Mutations in a nanobody against elongation factor 1-beta

Target, elongation factor 1-beta: MGKVAMNIKIMPCSAEIDIEKLSEEIKKTVEVKDLKIEPIAFGLKAIKILVIVDDSEGSEKIENKIKSVKGVGEVEIESVTLL

Starting nanobody, numbered sequentially along the chain: QVQLVESGGGLVQAGGSLRLSCAASGRISSVYNIGWFRQAQGKEREFVATIRWRSGILYYTNSVKGRFTISRDDATNTVYLQMNSLKPEDTAIYYCAASLDPRPNGAFRVEAYNYWGQGTQVTVSS

Computed backbone of the complex, before any changes:
Amino acid sequence: MGKVAMNIKIMPCSAEIDIEKLSEEIKKTVEVKDLKIEPIAFGLKAIKILVIVDDSEGSEKIENKIKSVKGVGEVEIESVTLL
Amino acid sequence: QVQLVESGGGLVQAGGSLRLSCAASGRISSVYNIGWFRQAQGKEREFVATIRWRSGILYYTNSVKGRFTISRDDATNTVYLQMNSLKPEDTAIYYCAASLDPRPNGAFRVEAYNYWGQGTQVTVSS
Repeated sequence: MGKVAMNIKIMPCSAEIDIEKLSEEIKKTVEVKDLKIEPIAFGLKAIKILVIVDDSEGSEKIENKIKSVKGVGEVEIESVTLL
Repeated sequence: QVQLVESGGGLVQAGGSLRLSCAASGRISSVYNIGWFRQAQGKEREFVATIRWRSGILYYTNSVKGRFTISRDDATNTVYLQMNSLKPEDTAIYYCAASLDPRPNGAFRVEAYNYWGQGTQVTVSS
């Protein structure tokens, strides 16, 4: 049974969302191995996370968990790496 | 039925770059993954990178992440593998492959791939 690393980009639903508070809520919802906050545009930031899951798990489950957090706008799986 | 034709292999010095192409034709609507495997002399065919066709999610094996980039051109049904920072250990026959397996781990398992190209040789000299 193998593991994969998923790189996920999370956009808040508006620039007025407290990105630090949102990142704390995301950490409570999924087990992140790494989290970065990156500026995207004037006033807008993205949260990029790394999660490690079983290789049989689809991206949909983790995407839905993250989308359930209040203040999350878009969730994009950027890449999956077989470990 | 799906047909896959690779091109772009060749001889390159370590640190160099190559771009492989895979032209896919036929019944593409049934495909879940199109990607690349490789086989070095005396070794088993191993997963390199694949695209989850419907979602566009990119999959990579750990040893190529950050050096190789998989992409596609939907207008031509062509999949590309951009290989940068090539190492002698990247020397292999590279195969384009297509999978009808919907499972997530079917993206990187050889046995989940139903259609295979003829292969293109990549040789990286030191």

All structures and binding outcomes described here were computed rather than measured.

1. The first design put N33->D/I57->T/L58->E into the binder. In CDR2, I57 lay against target I77 and L58 paired backbones with target V80; N33, in CDR1, had no steady contact. The mutations left the nanobody a stronger predicted binder, and this became the parent sequence. T57 kept the packing and hydrogen-bonded to the backbone of target I77, while E58 extended the pairing to target E78. Better pairing along this strand probably outweighed some packing lost elsewhere, though no mutation was tested alone.

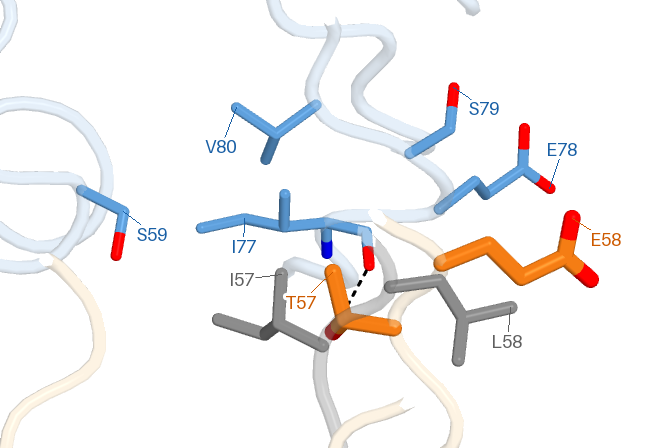
I57->T/L58->E beside target I77, E78 and V80, with old side chains gray, new ones orange and target residues blue. Dashes in these pictures mark polar contacts in a single prediction; the description keeps to bonds found in a majority of the models.

2. T57->I/Y59->F/F108->Q changed the threonine at target I77, a CDR2 tyrosine on target V80, and a CDR3 ring against target V4, V80 and L82. Taking these on brought a large predicted loss of binding. The binder could not be placed reliably, perhaps because it gave up a hydrogen bond and put an amide on a hydrophobic patch.

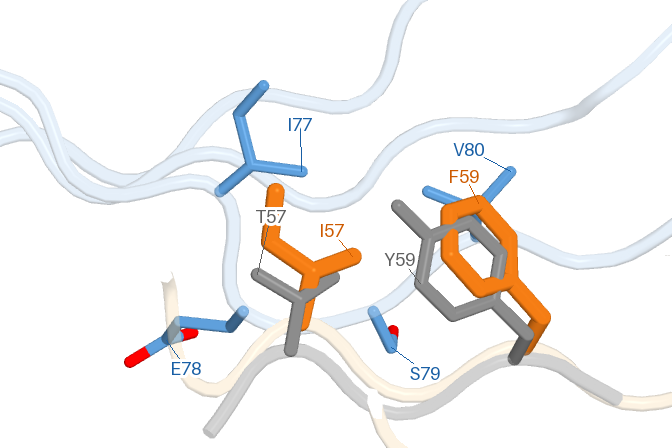
T57->I/Y59->F overlaid on the parent pose, near target I77 and V80.

3. Y59->W/L100->R enlarged the ring on target V80 and charged a CDR3 position with no steady contact. The pair seemed to hurt modelled binding badly. Yet W59 kept target V80 and reached L82, which binder F47 also touched, while R100 made no lasting contact. These contacts did not explain the loss.

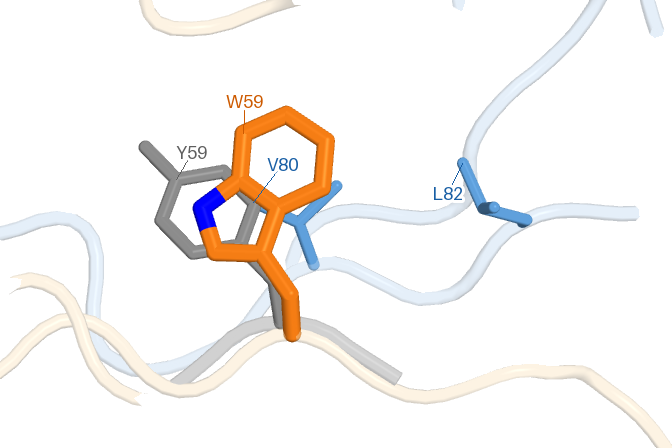
Y59->W with target V80 and L82.

4. In G56->Y/P104->V/F108->E, the glycine had grazed target E78, the proline had grazed target S59, and the phenylalanine had covered target V4, V80 and L82. The set was expected to lower affinity sharply. No dependable pose emerged; a carboxylate would plausibly suit neither that hydrophobic patch nor nearby target D55.

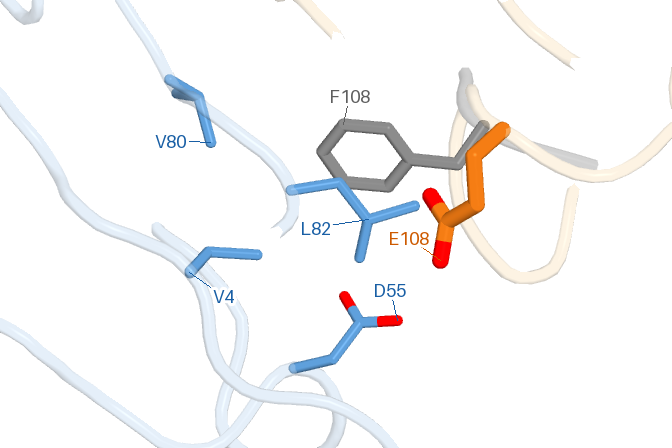
F108->E overlaid on the parent pose, among target V4, D55, V80 and L82.

5. E58->A/Y59->L/F108->D altered the residue paired with target E78 and V80, along with both rings resting on V80. For this binder, the combination greatly hindered predicted binding. The complex was left undefined, possibly because aromatic packing was removed and an acid again faced hydrophobic side chains.

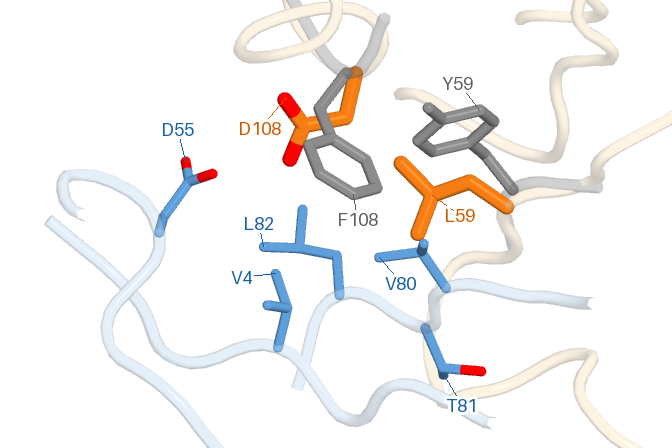
Y59->L/F108->D overlaid on the parent pose, near target V4, V80 and L82.

6. V31->A/T57->I/E58->Q combined a CDR1 site lacking steady contact with the two residues bonded to target I77, E78 and V80. It left a much weaker predicted binder. The pose shifted, and the hydrogen bonds to target I77 and E78 disappeared. Isoleucine has no hydroxyl to offer, and the result suggested that these bonds helped hold CDR2 in place.

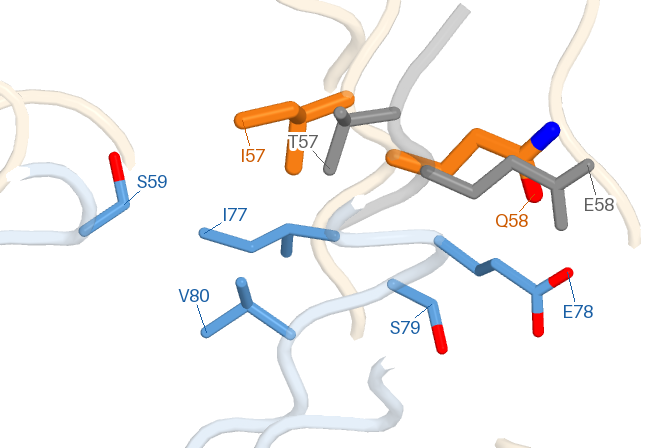
T57->I/E58->Q beside target I77, E78 and V80.

7. Y59->W/P104->F put larger rings where tyrosine had rested on target V80 and proline had brushed target S59. The computed result was a severe loss of binding. With no trustworthy pose, there were no contacts to explain it, though crowding between two bulky replacements was conceivable.

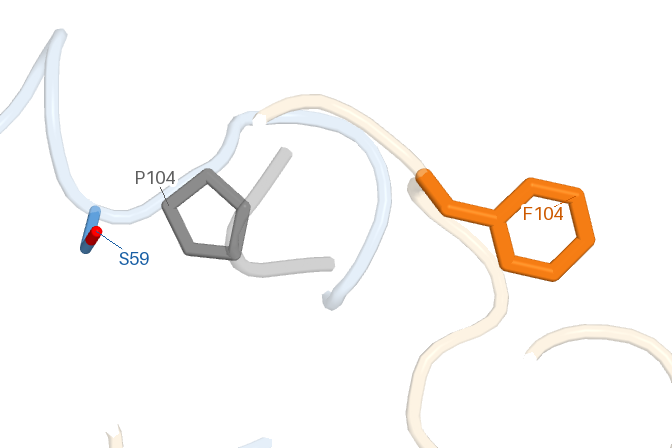
P104->F overlaid on the parent pose, beside target S59.

8. E58->Q/N105->L/F108->Y changed the glutamate paired with the target strand, a CDR3 asparagine just reaching target D55, and the ring on target V4, V80 and L82. This appeared to hurt predicted binding. Q58 preserved the pairing, L105 leaned on target D55, and Y108 hydrogen-bonded to D55 while retaining only L82 of its former partners. The polar bond may have been poor compensation for lost hydrophobic packing.

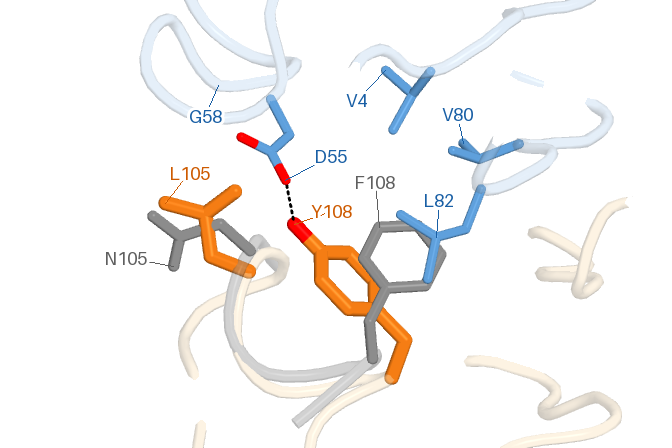
N105->L/F108->Y with target V4, D55, V80 and L82.

9. E58->R/N105->G reversed the charge beside target E78 and removed the side chain skimming target D55. Affinity was expected to fall steeply. No convincing complex formed. Although arginine might seem suited to an acidic neighbour, E58 had bonded through its backbone, so simple charge matching was probably a poor guide here.

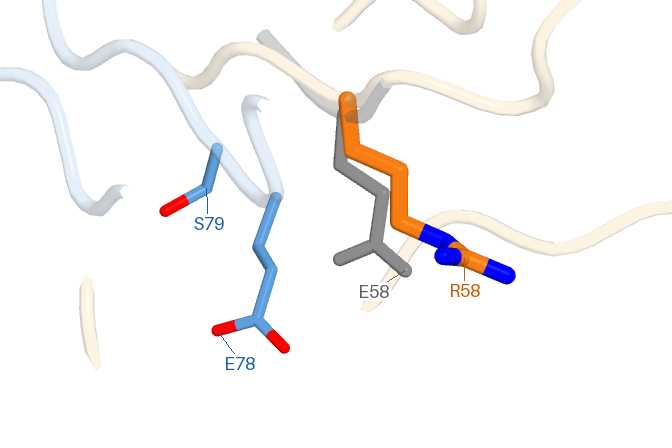
E58->R overlaid on the parent pose, beside target E78 and S79.

10. G56->L/E58->P/Y59->S fell entirely in CDR2, where the old residues had respectively brushed target E78, paired with the strand and covered target V80. Together they strongly hindered modelled binding. The binder's position became uncertain. Proline lacks a backbone amide hydrogen and likely disrupted the pairing, while serine offered little packing surface.

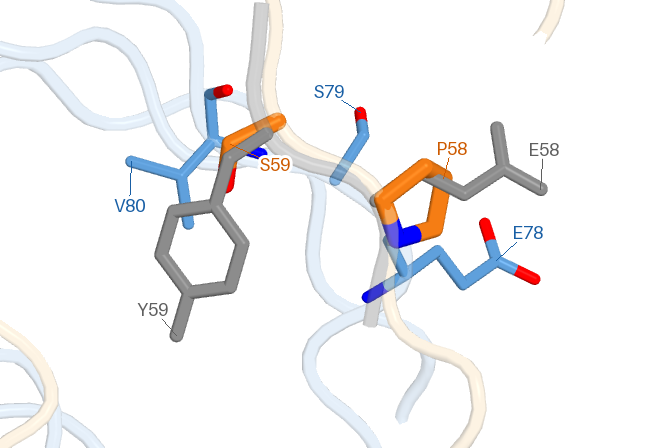
E58->P/Y59->S overlaid on the parent pose, along target E78, S79 and V80.

11. Y59->W/N105->T/F108->Y replaced the ring on target V80, the light contact with target D55, and the ring on target V4, V80 and L82. It left the nanobody a weaker predicted binder. W59 and T105 behaved like their predecessors, but Y108 again kept target L82 and traded V4 and V80 for a hydrogen bond to D55. The repetition cast suspicion on the tyrosine without isolating it.

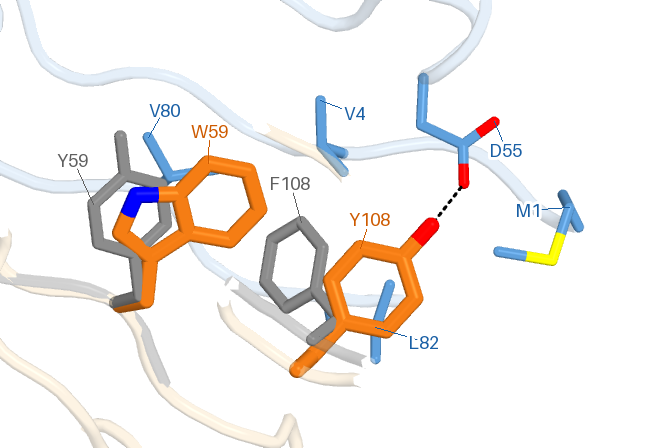
Y59->W/F108->Y with target V4, D55, V80 and L82.

12. G56->S/Y59->R/P104->A changed the ring on target V80 and two residues in glancing contact with target E78 and S59. Adopting them meant a large computed loss of binding. No reliable arrangement was found; arginine may have been a poor substitute for an aromatic face against valine.

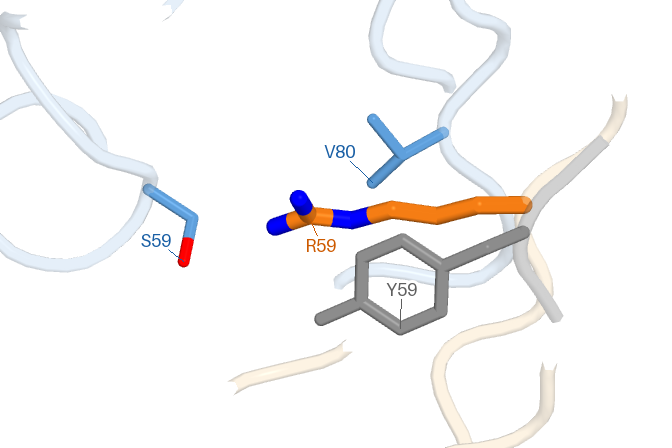
Y59->R overlaid on the parent pose, near target S59 and V80.

13. T57->Q/E58->K/Y59->F rewrote the CDR2 stretch running along target I77 to V80. It seemed very damaging to predicted binding. The pose was unresolved, so the cause stayed open, although losing the threonine hydroxyl and making position 58 positive had each accompanied earlier losses.

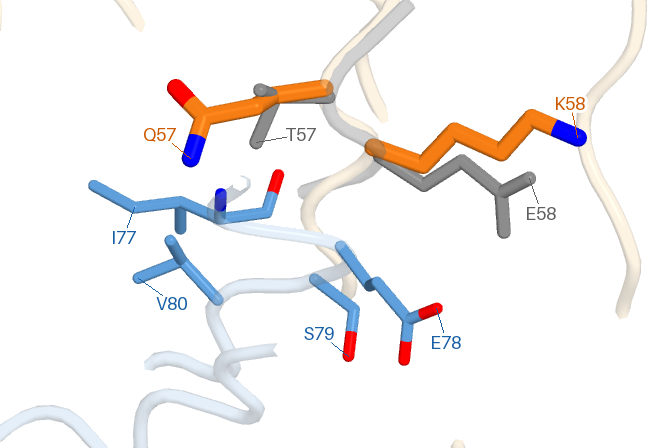
T57->Q/E58->K overlaid on the parent pose, along target I77 to V80.

14. L100->R/P104->F changed CDR3, where the leucine had no steady contact and the proline only grazed target S59. The pair was expected to raise affinity and was carried into the parent sequence. F104 settled against target V4, M6, D55, G58, S59 and V80, and binder N62 regained its packing against target T81. R100 had no steady partner, so filling the space between the target's helix and strands seemed the likelier cause. Each mutation had fared badly alongside Y59->W, however, and neither was tested alone.

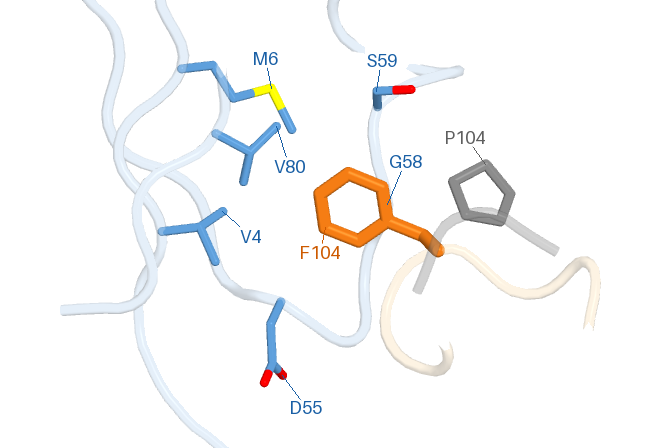
P104->F among target V4, M6, D55, G58, S59 and V80.

15. Y59->W/G106->R/F108->A changed the tyrosine on target V80, a CDR3 glycine without steady contact, and the ring now touching target V4, D55 and L82. For this binder, the set helped predicted binding and gave the next parent sequence. W59 stayed on target V80, A108 and framework F47 touched target L82, and R106 found no steady partner. Binder F104 exchanged target V4 for I77, and N105 lay against target D55. Shrinking residue 108 may have made room for W59 and F104 together, a pair that had fared badly with F108 present.

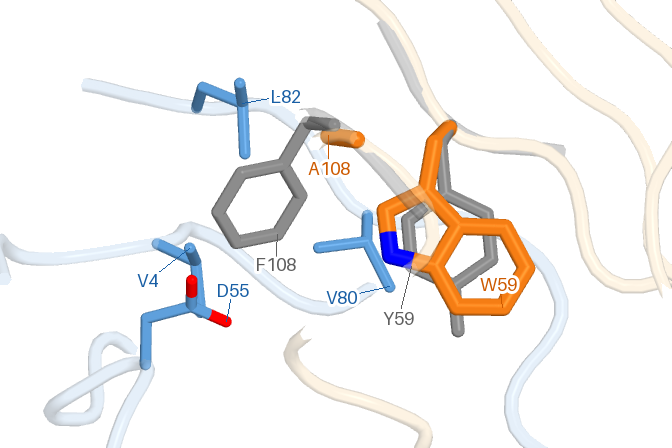
Y59->W/F108->A with target V4, D55, V80 and L82.

16. E58->Y/W59->F/N105->Y changed the strand-pairing glutamate, the indole on target V80 and the asparagine against target D55. It left a far weaker predicted binder. No pose was credible enough to interpret, though two added tyrosines may have been hard to accommodate.

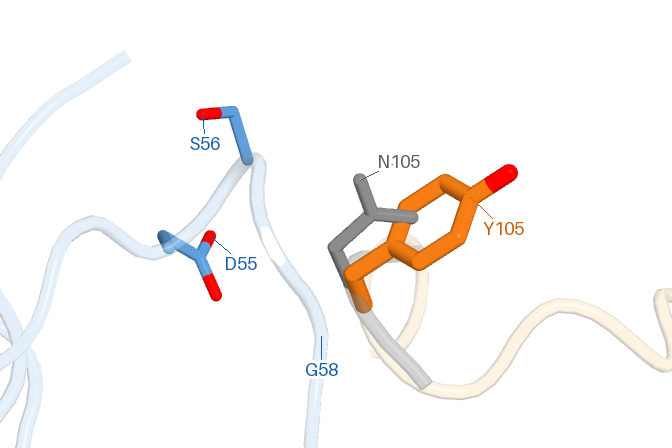
N105->Y overlaid on the parent pose, near target D55, S56 and G58.

17. F104->I/A108->S replaced the ring lodged among target M6, G58, S59, I77 and V80, and the methyl on target L82. The result was a heavy loss of predicted binding. The binder had no well-defined placement. A branched isoleucine probably could not fill the ring's space, and serine added polarity beside a leucine.

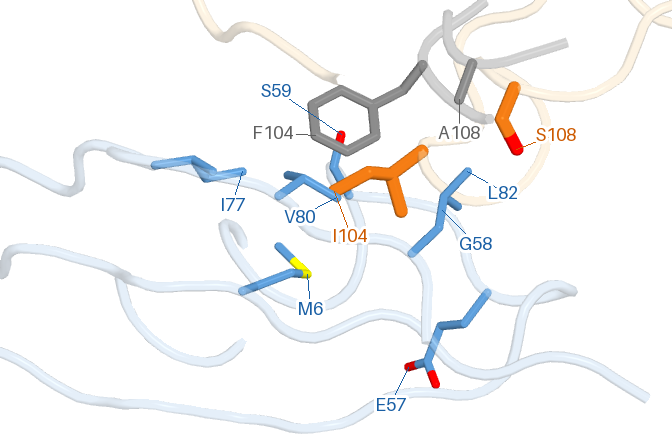
F104->I/A108->S with target M6, G58, S59, I77, V80 and L82.

Design 15 was the best overall, with far better predicted binding than the starting nanobody. It carried N33->D/I57->T/L58->E/Y59->W/L100->R/P104->F/G106->R/F108->A.

Its sequence: QVQLVESGGGLVQAGGSLRLSCAASGRISSVYDIGWFRQAQGKEREFVATIRWRSGTEWYTNSVKGRFTISRDDATNTVYLQMNSLKPEDTAIYYCAASRDPRFNRAARVEAYNYWGQGTQVTVSS

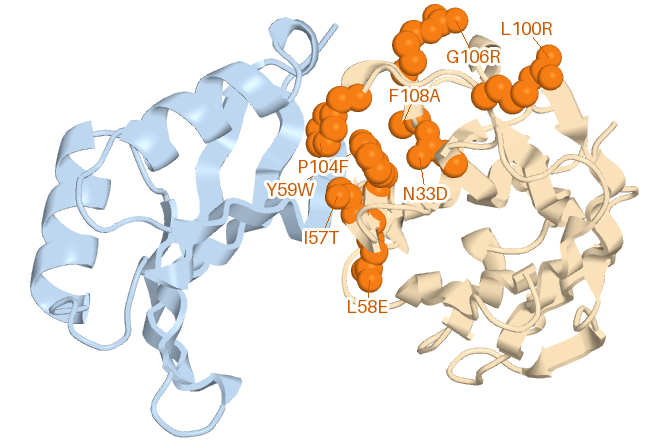
The final complex, with the target pale blue, the binder pale orange and side chains that differ from the start as orange spheres.

The predictions favored a binder that paired along the target strand from I77 to L82. Binder E58, Y60 and N62 supplied backbone hydrogen bonds, T57 bonded to the backbone of target I77, and K65 bonded to target S79. Threonine at 57 and glutamate at 58 were preferred, with tyrosine or, in the final setting, tryptophan at 59 over target V80.

They also favored hydrophobic packing with well-distributed bulk: phenylalanine at binder 104 between the target's helix and strands, asparagine at 105 beside target D55, and a nonpolar residue at 108 on target L82. That residue was phenylalanine at first, and alanine once W59 and F104 were both present. Binder D33, R100 and R106 made no steady contacts, so their contribution remained unclear.

Designs with proline or a positive charge at 58, a nonaromatic residue or phenylalanine at 59, or a polar or acidic side chain at 108 all lost predicted affinity. Those choices looked worth avoiding, although each was seen only in company with other mutations.